# Mutations in a minibinder against a macro domain-containing protein

The starting design is a helical minibinder of 93 residues that rests its second and fourth helices against the target, a macro domain-containing protein. All structures and outcomes described here are computed predictions, not experimental measurements.

Target sequence: MINYIKGNLFTSNSKILVNTVNTVGVMGKGIASDFKRIYPKMFEEYKALCDAKKFDIGELFLYKTQNKWILNFPTKKHWKSPSKLEYIEKGLIELINKANELKLNDIAMPKLGCGNGGLDWETQVKPLLKNT

Starting design: DDDIEDEIKKLEKVEDWNEFLLRAIKILLAAVRKARELRAKGKMNSKVKKRQISLLKKLLEVLRKFLEKHPDDGFADFLIDILEQIIEYLENN

Here is the predicted structure of the unmutated complex.
């Protein structure tokens, strides 16, 4: 059964969920508003980065929980503005860099905190918050 | 174009989840770069645009077949969404 139903994203077996966002700190519509409702702490961190102007096109914000990793991928500068091929290209370049750094095979064997019962998320999470 | 089409054909045969998605991301990036290059050089006429869209739709079909095997894959869903946005952009511009 092929299924593109939006509700399936949050019940997905995937460890990584991707949220397409803007860089002005608003998750007000579509799937982004569902991410804000379900992961309010993630939204607070995303908004803080945007307000500080530390989250722009071509950067990714990875937010890890025990069960799911939320990858915030900016495709717009402002929610009223259109996306552009440049924004998507820059995001995809960084996505490949992150995938190589994390080695996608290691995502199926989650970073040690998920699979091995307690690697220090804070020591490994700081680079994922913008410094990797 | 021939390199991108060849990579899409190879992608159809990849069974490993991580390898499939990484290759899909790289193919998508290559396609976006090509589209940007053609537009920047003023070479995106109607025929070239149709060919670029055709390649993207081919990748879209491969991703949808992957979802048939992995119906709840949120990362594949994201790639499909991005691909649909690119196709829509090219159709309207």
């Amino acid at each position: 059964m092929i299924n593109y139903i939006k509700g399936n994203l949050f019940t997905s077996n995937s460890k990584i969920l991707v949220n397409t966002v803007n860089t002005v700190g608003v998750m007000g519509k579509g799937i982004a508003s569902d991410f804000k409702r379900i992961y309010p702490k993630m939204f607070e961190e995303y908004k803080a980065l945007c307000d500080a102007k530390k989250f722009d096109i071509g950067e990714l914000f990875l937010y890890k929980t025990q069960n799911k990793w939320i990858l915030n991928f900016p495709t717009k500068k402002h929610w009223k503005s259109p996306s552009k091929l440049e924004y998507i290209e820059k995001g995809l370049i960084e996505l490949i860099n992150k995938a190589n750094e994390l080695k996608l095979n290691d995502i199926a064997m989650p970073k040690l905190g998920c699979g091995n019962g307690g690697l220090d998320w804070e020591t490994q999470v700081k680079p994922l918050l913008k410094n990797t | 174009d021939d390199d991108i089409e060849d990579e899409i054909k190879k992608l159809e045969k990849v069974e490993d989840w991580n390898e499939f998605l990484l290759r899909a991301i790289k193919i998508l990036l290559a396609a976006v770069r090509k589209a940007r290059e053609l537009r920047a050089k003023g070479k995106m006429n109607s025929k070239v645009k149709k060919r670029q869209i055709s390649l993207l739709k081919k990748l879209l079909e491969v991703l949808r077949k992957f979802l048939e095997k992995h119906p709840d894959d949120g990362f594949a869903d994201f790639l499909i969404d991005i691909l649909e946005q690119i196709i829509e952009y090219l159709e309207n511009n």

On binder helix 2, I25, L28, L29 and V32 cover a helical stretch of the target bearing L85, L92, I93, L95 and I96, while R33 and R36 form salt bridges with target E89. On helix 4, F75 and F78 meet the target's strand residues I16, V18, T20 and F73, and I82, I86 and Y89 lie over target L85 and I88. Each design is made from, and compared with, the best one so far, called the baseline. Mutations always refer to the binder.

## L28A, R39N and D77Q

L28 rests against target L92, R39 grazes target L85, and D77 has no stable partner. Predicted affinity improves with the three mutations, and they enter the baseline.

The binder shifts, leaving A28 only lightly against L92 and N39 still grazing L85. Q77 meets target Y4, binder F78 reaches target L95, and binder D81 hydrogen-bonds to target T20. The smaller alanine may let the helices settle differently, but no single mutation can be credited.

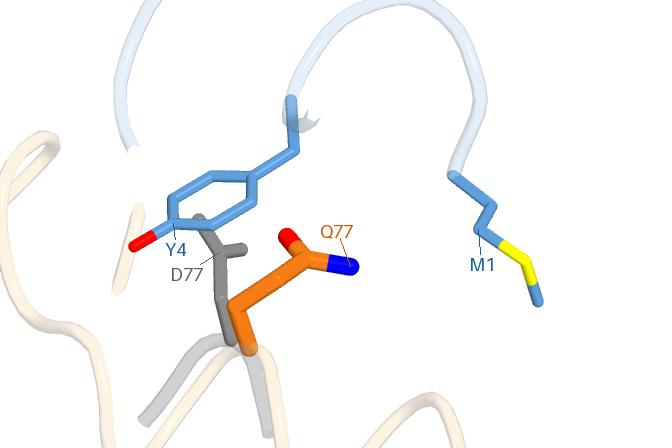
D77Q beside target M1 and Y4, with the old side chain in gray, the new one in orange and target residues in blue. Dashes in these pictures mark polar contacts in a single prediction; the description keeps to bonds found in a majority of the models.

## N18S, F78W and D81W

In the baseline, N18 has no lasting contact, F78 touches target V18, T20, F73 and L95, and D81 hydrogen-bonds to T20. For this variant, we expect binding on par with the baseline, which is retained.

W78 keeps the hydrophobic contacts and hydrogen-bonds to T20, while W81 leans on T20 and S18 meets target N105. Binder D72 leaves target S12. The site apparently accepts a larger aromatic ring at 78, at least in this combination.

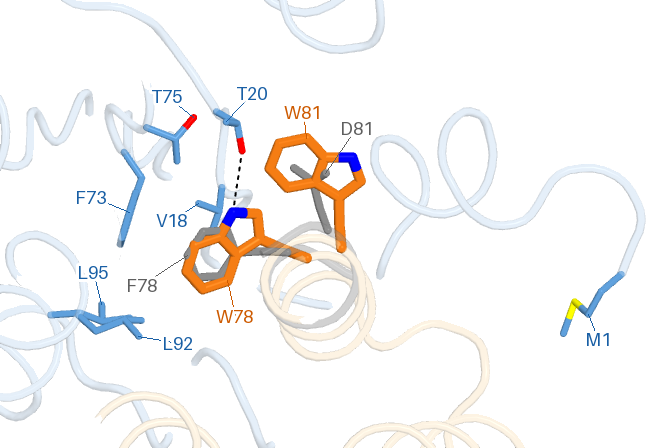
F78W and D81W among target V18, T20, F73 and L95.

## A28D

A28 makes only slight contact with target L92. The predicted consequence of A28D for complex formation is a loss, so alanine stays.

D28 still only skims L92, but the pose moves. Binder L29 loses target I96 and binder F75 loses target I16, although binder K26 gains target V125. A carboxylate is probably costly beside a leucine, which offers nothing to replace its bonds to water.

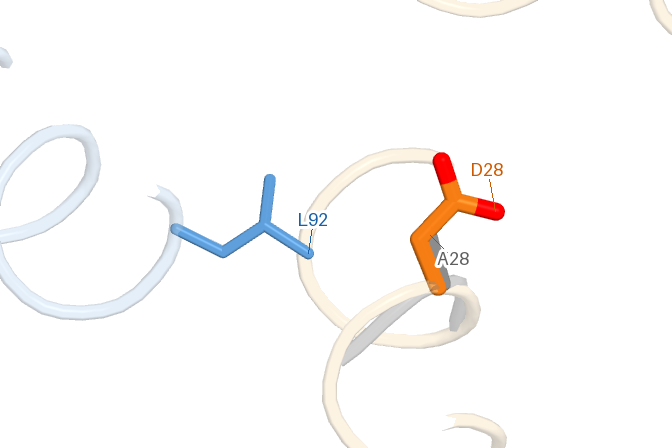
A28D near target L92, with the old binder superposed on the new pose.

## Q85M

Q85 lies loosely against target T20, T75, S83 and I88. With Q85M, the modelled binder appears to bind more tightly, and this design becomes the baseline.

M85 settles against T20 and T75. Its flexible, nonpolar side chain plausibly suits the threonine methyl groups better than an amide does. This seems to outweigh losing the contact of binder F75 with target I16 and the hydrogen bond from binder D81 to T20.

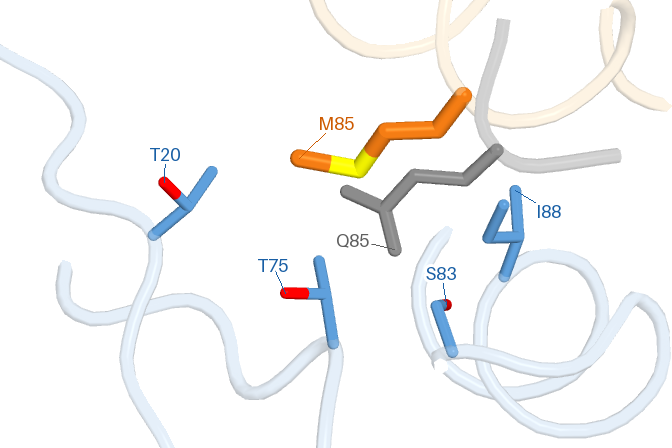
Q85M with target T20, T75, S83 and I88.

## L29V

L29 nestles among target E89, L92, I93 and I96. In silico, the affinity of L29V declines sharply relative to the baseline, and the mutation is discarded.

V29 reaches only L92. As the binder moves, its R33 loses target I93 and its D72 loses target S12. Valine is shorter and branches close to the backbone, so it probably cannot fill the space that leucine occupies.

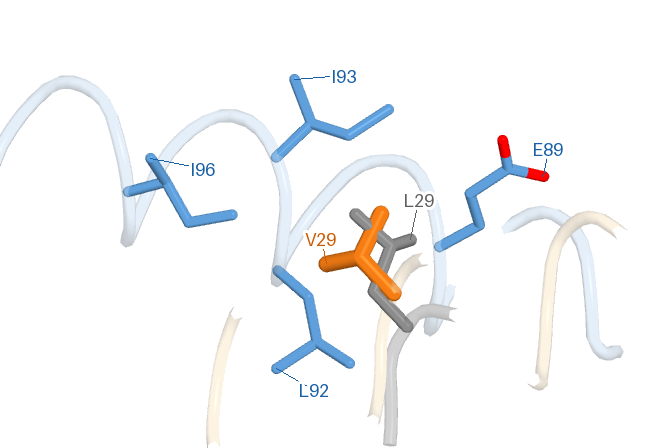
L29V facing target E89, L92, I93 and I96.

## F78H and L90V

F78 covers target V18, T20 and F73, whereas L90 just brushes target L85. Predicted affinity worsens greatly, and neither mutation is kept.

H78 contacts target L9, L17 and V18 and hydrogen-bonds to the V18 backbone, but gives up T20 and F73. V90 remains marginal. Placing a smaller, polar ring on the hydrophobic strand surface is the likelier cause, although the two mutations are not separated.

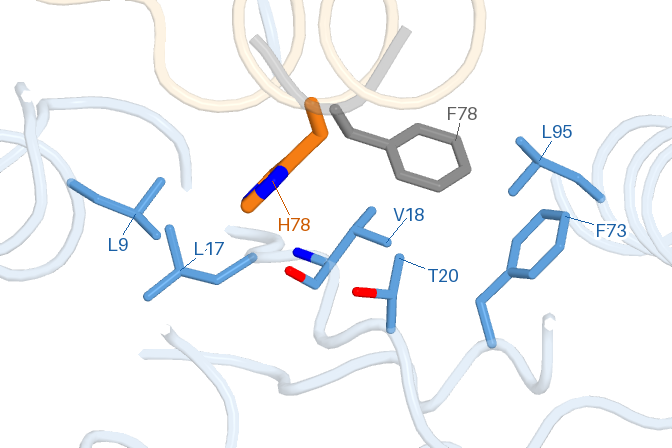
F78H with target L9, L17, V18, T20 and F73.

## Q77W, F78Y and M85D

Q77 grazes target I5, F78 sits on target V18, T20 and F73, and M85 contacts target T20 and T75. We expect this variant to bind far more weakly than the baseline, which stands.

The model cannot place the binder reliably, so new contacts cannot explain the result. Putting a charge where methionine packed is one plausible cost, but either aromatic substitution could contribute.

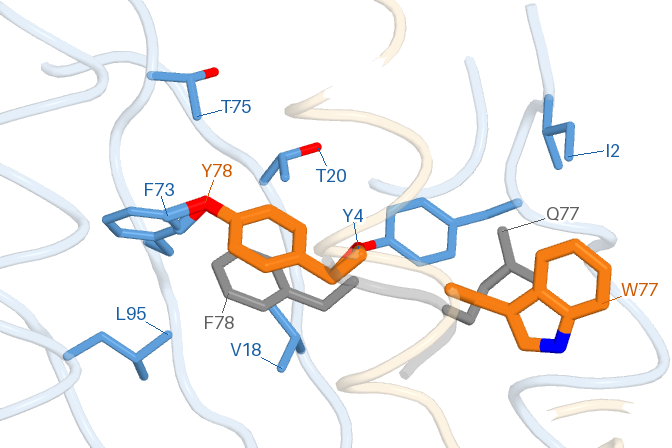
F78Y and Q77W with target I2, Y4, V18, T20 and F73.

## W17F and A28N

W17 lies against target P110, and A28 lightly touches target L92. The computed effect on complex formation is a large loss, and both mutations are dropped.

In the altered pose, F17 has no stable partner, N28 scarcely meets L92, and binder F75 gains target L104. Losing the tryptophan contact may matter. So may the polar side chain at 28, which would agree with the result for A28D.

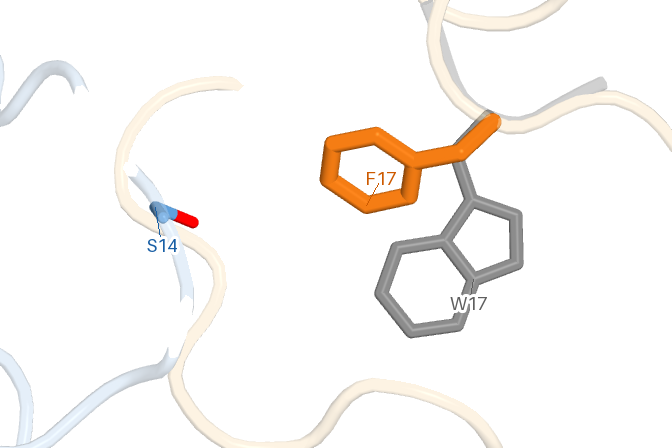
W17F and target S14, with the old binder overlaid on the new pose.

## K26H and F75M

K26 only brushes target I96, while F75 contacts target V18, L95 and I107. With both mutations, the binder is predicted to hold the target more tightly, and the pair is carried forward.

H26 now rests on I96, and M75 retains V18 and L95 without I107. The pose adjusts, bringing binder I82 against target I88. A ring at 26 may cover I96 better, and a flexible methionine may help helix 4 seat, but their separate shares are unknown.

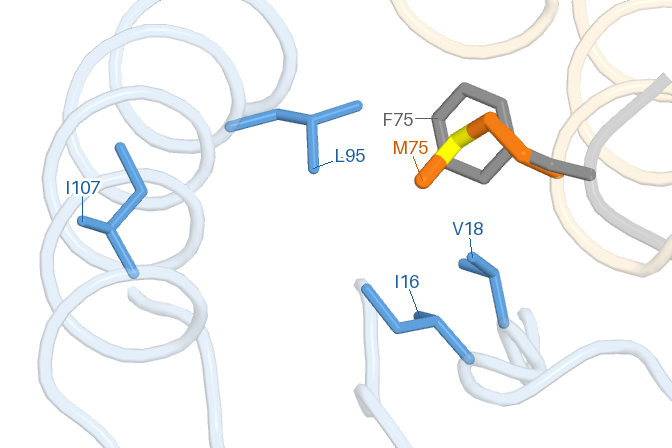
F75M among target I16, V18, L95 and I107.

## K10E, N18Q and G74S

K10 and N18 have no persistent contacts, and the G74 backbone hydrogen-bonds to target S14. In silico, this variant's affinity matches that of the baseline, which is unchanged.

E10 remains unengaged, and Q18 meets target L104 and A108. S74 touches target L17 and hydrogen-bonds to the target V18 backbone. However, binder D72 loses its backbone bond to target S12 and binder M85 leaves target T20, so gains and losses may cancel.

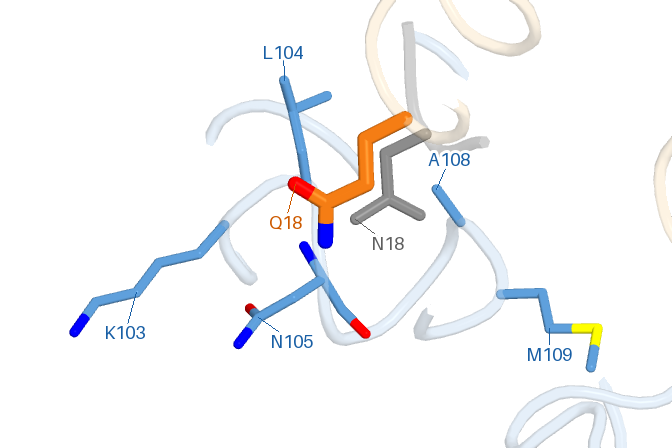
N18Q near target L104, N105 and A108.

## H26I and F78Y

H26 rests on target I96, and F78 on target V18, T20 and F73. Predicted affinity falls steeply, and the design is set aside.

The binder shifts so that I26 meets target V125 and L128 instead, and binder R33 reaches target L129 and T132. Y78 keeps the old partners and adds target L95, but binder R36, I82 and M85 lose their packing against target E89, I88 and T20, respectively. Either the added hydroxyl or the branched isoleucine could displace the helices from a better fit.

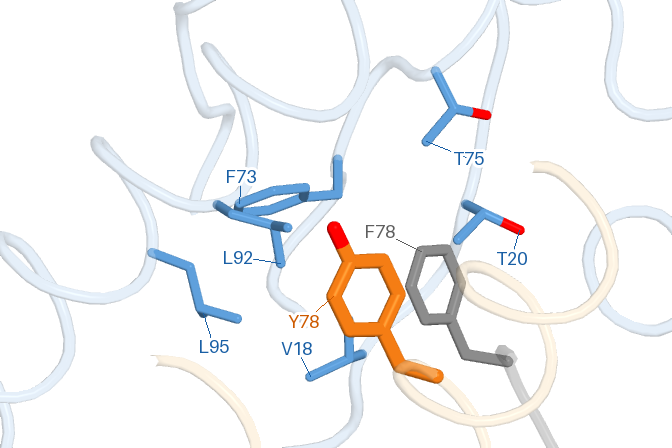
F78Y with target V18, T20, F73 and L95.

## R33K

R33 lies against target E89 and forms a salt bridge with it. For R33K, we expect binding similar to the baseline's, and arginine is retained.

K33 still touches E89 but lacks the salt bridge. That bridge seems dispensable, perhaps because lysine preserves the charge and binder R36 also pairs with E89.

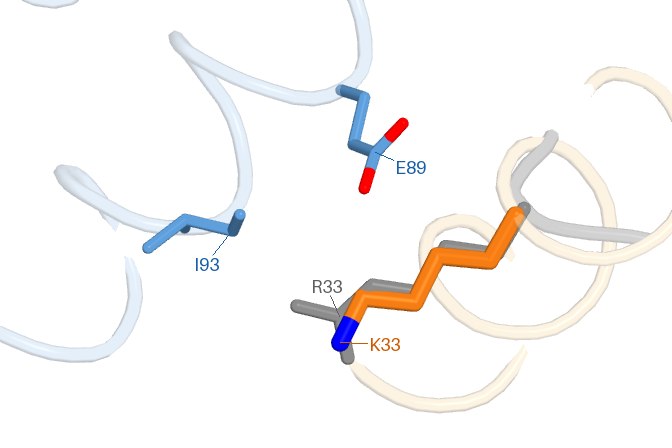
R33K beside target E89 and I93.

## I25V, V32N and R36G

I25 contacts target L95 and I96, and V32 contacts target L85 and E89. R36 spans target L85, E86 and E89, forming a salt bridge with the last. The predicted result for complex formation is a large loss, and none of the mutations is adopted.

V25 keeps its partners. N32 touches target L85 and I88 and hydrogen-bonds to the L85 backbone, while G36 hardly reaches L85. The pose changes, and binder G74, I82 and M85 lose contacts on the other helix. The missing salt bridge, a polar residue at 32 and glycine's tendency to loosen helices may all contribute.

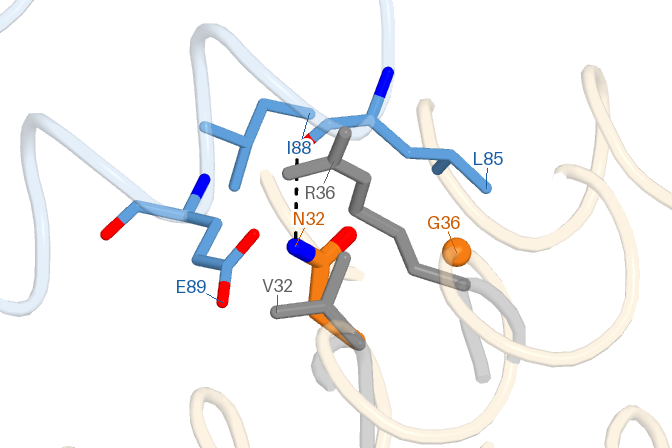
V32N and R36G with target L85, I88 and E89, the old binder superposed on the new pose.

## G74S

G74, whose backbone bonds to target S14, is here mutated alone. With G74S, the modelled binder appears to bind about as tightly, and the baseline keeps glycine.

S74 contacts target L9 and L17 and hydrogen-bonds to the target V18 backbone in place of S14, while binder M85 loses target T20. This looks like an even exchange.

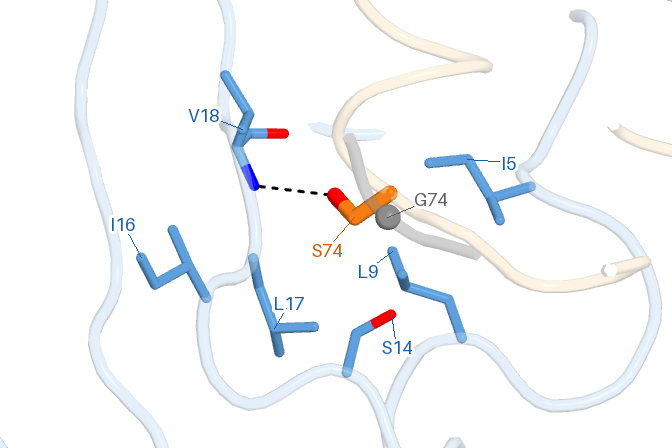
G74S among target L9, S14, L17 and V18.

## G74S and Y89H

G74 bonds to target S14 through its backbone, and Y89 lies over target K84 and L85. In silico, affinity is level with the baseline, and neither mutation is carried forward.

S74 again engages target L9, L17 and V18, this time keeping the S14 bond, and binder M85 again loses target T20. H89 touches only L85. Because G74S alone is neutral, the tyrosine's contact with K84 probably adds little.

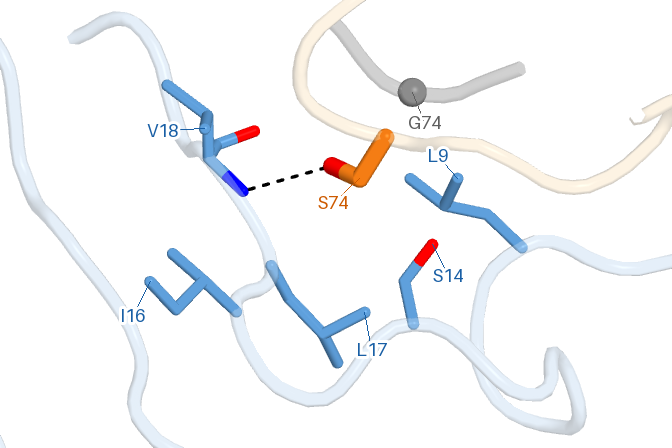
G74S with target L9, S14, I16, L17 and V18.

## M75W

M75 fits against target V18 and L95. Predicted affinity worsens greatly with M75W, so methionine stays.

W75 keeps L95 but leaves V18 for target L104, I107 and M109, hydrogen-bonding to the I107 backbone. In the shifted pose, binder W17 and D72 gain target L104 and K111, respectively. Meanwhile, the backbone bonds to target S12 and S14 break, and binder F78 loses target T20. The indole is probably too bulky to let the start of helix 4 stay seated.

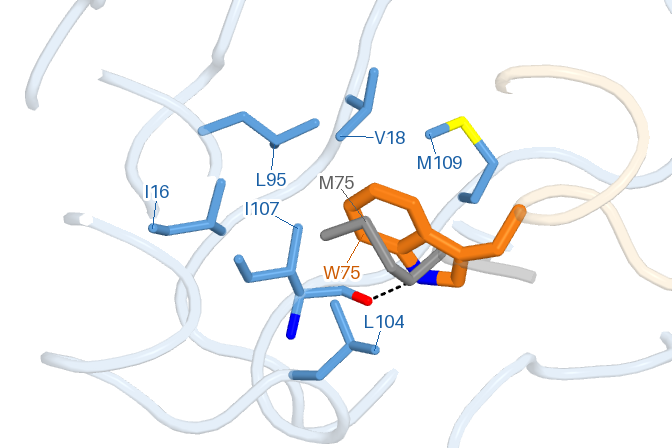
M75W with target V18, L95, L104, I107 and M109.

## The design with K26H, L28A, R39N, F75M, D77Q and Q85M

The best design carries these six mutations. Its interface is modelled with confidence, and it is predicted to bind far better than the starting design.

Final design: DDDIEDEIKKLEKVEDWNEFLLRAIHIALAAVRKARELNAKGKMNSKVKKRQISLLKKLLEVLRKFLEKHPDDGMAQFLIDILEMIIEYLENN

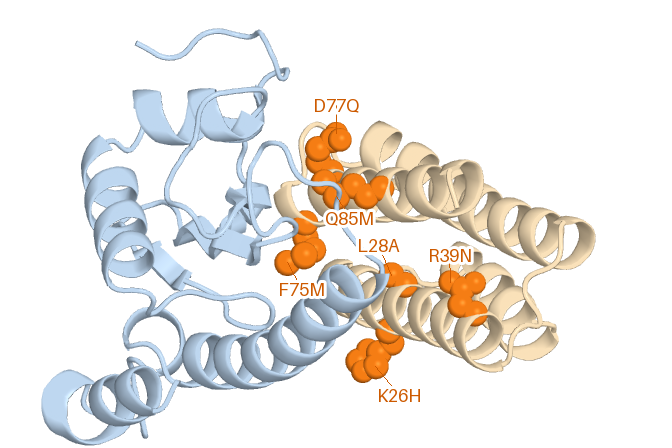
The whole final complex, with the target in pale blue, the binder in pale orange and side chains that differ from the start as orange spheres.

## What the predictions favor

Along the target's helix, the predictions favor nonpolar side chains at binder positions 25, 29 and 32, with the clearest evidence for leucine's reach at 29. Alanine suits 28, and the best design covers target I96 with histidine at 26. Two arginines pair with target E89, although lysine serves about as well at 33.

Over the target's strands and adjoining loops, they favor flexible methionines at binder positions 75 and 85, of which only the gain at 85 is isolated. Position 78 fares best with a hydrophobic aromatic ring, either phenylalanine or possibly tryptophan. Binder D72 and G74 supply backbone hydrogen bonds, and I82, I86 and Y89 cover target L85 and I88. Serine at 74 and histidine at 89 are tolerated.

The predictions argue against aspartate at 28, valine at 29 and tryptophan at 75. Histidine or tyrosine at 78, aspartate at 85, asparagine at 28 or 32 and glycine at 36 are also suspect, though seen only alongside other mutations. New contacts at the rim do not appear to repay a disturbed fit of the two helices.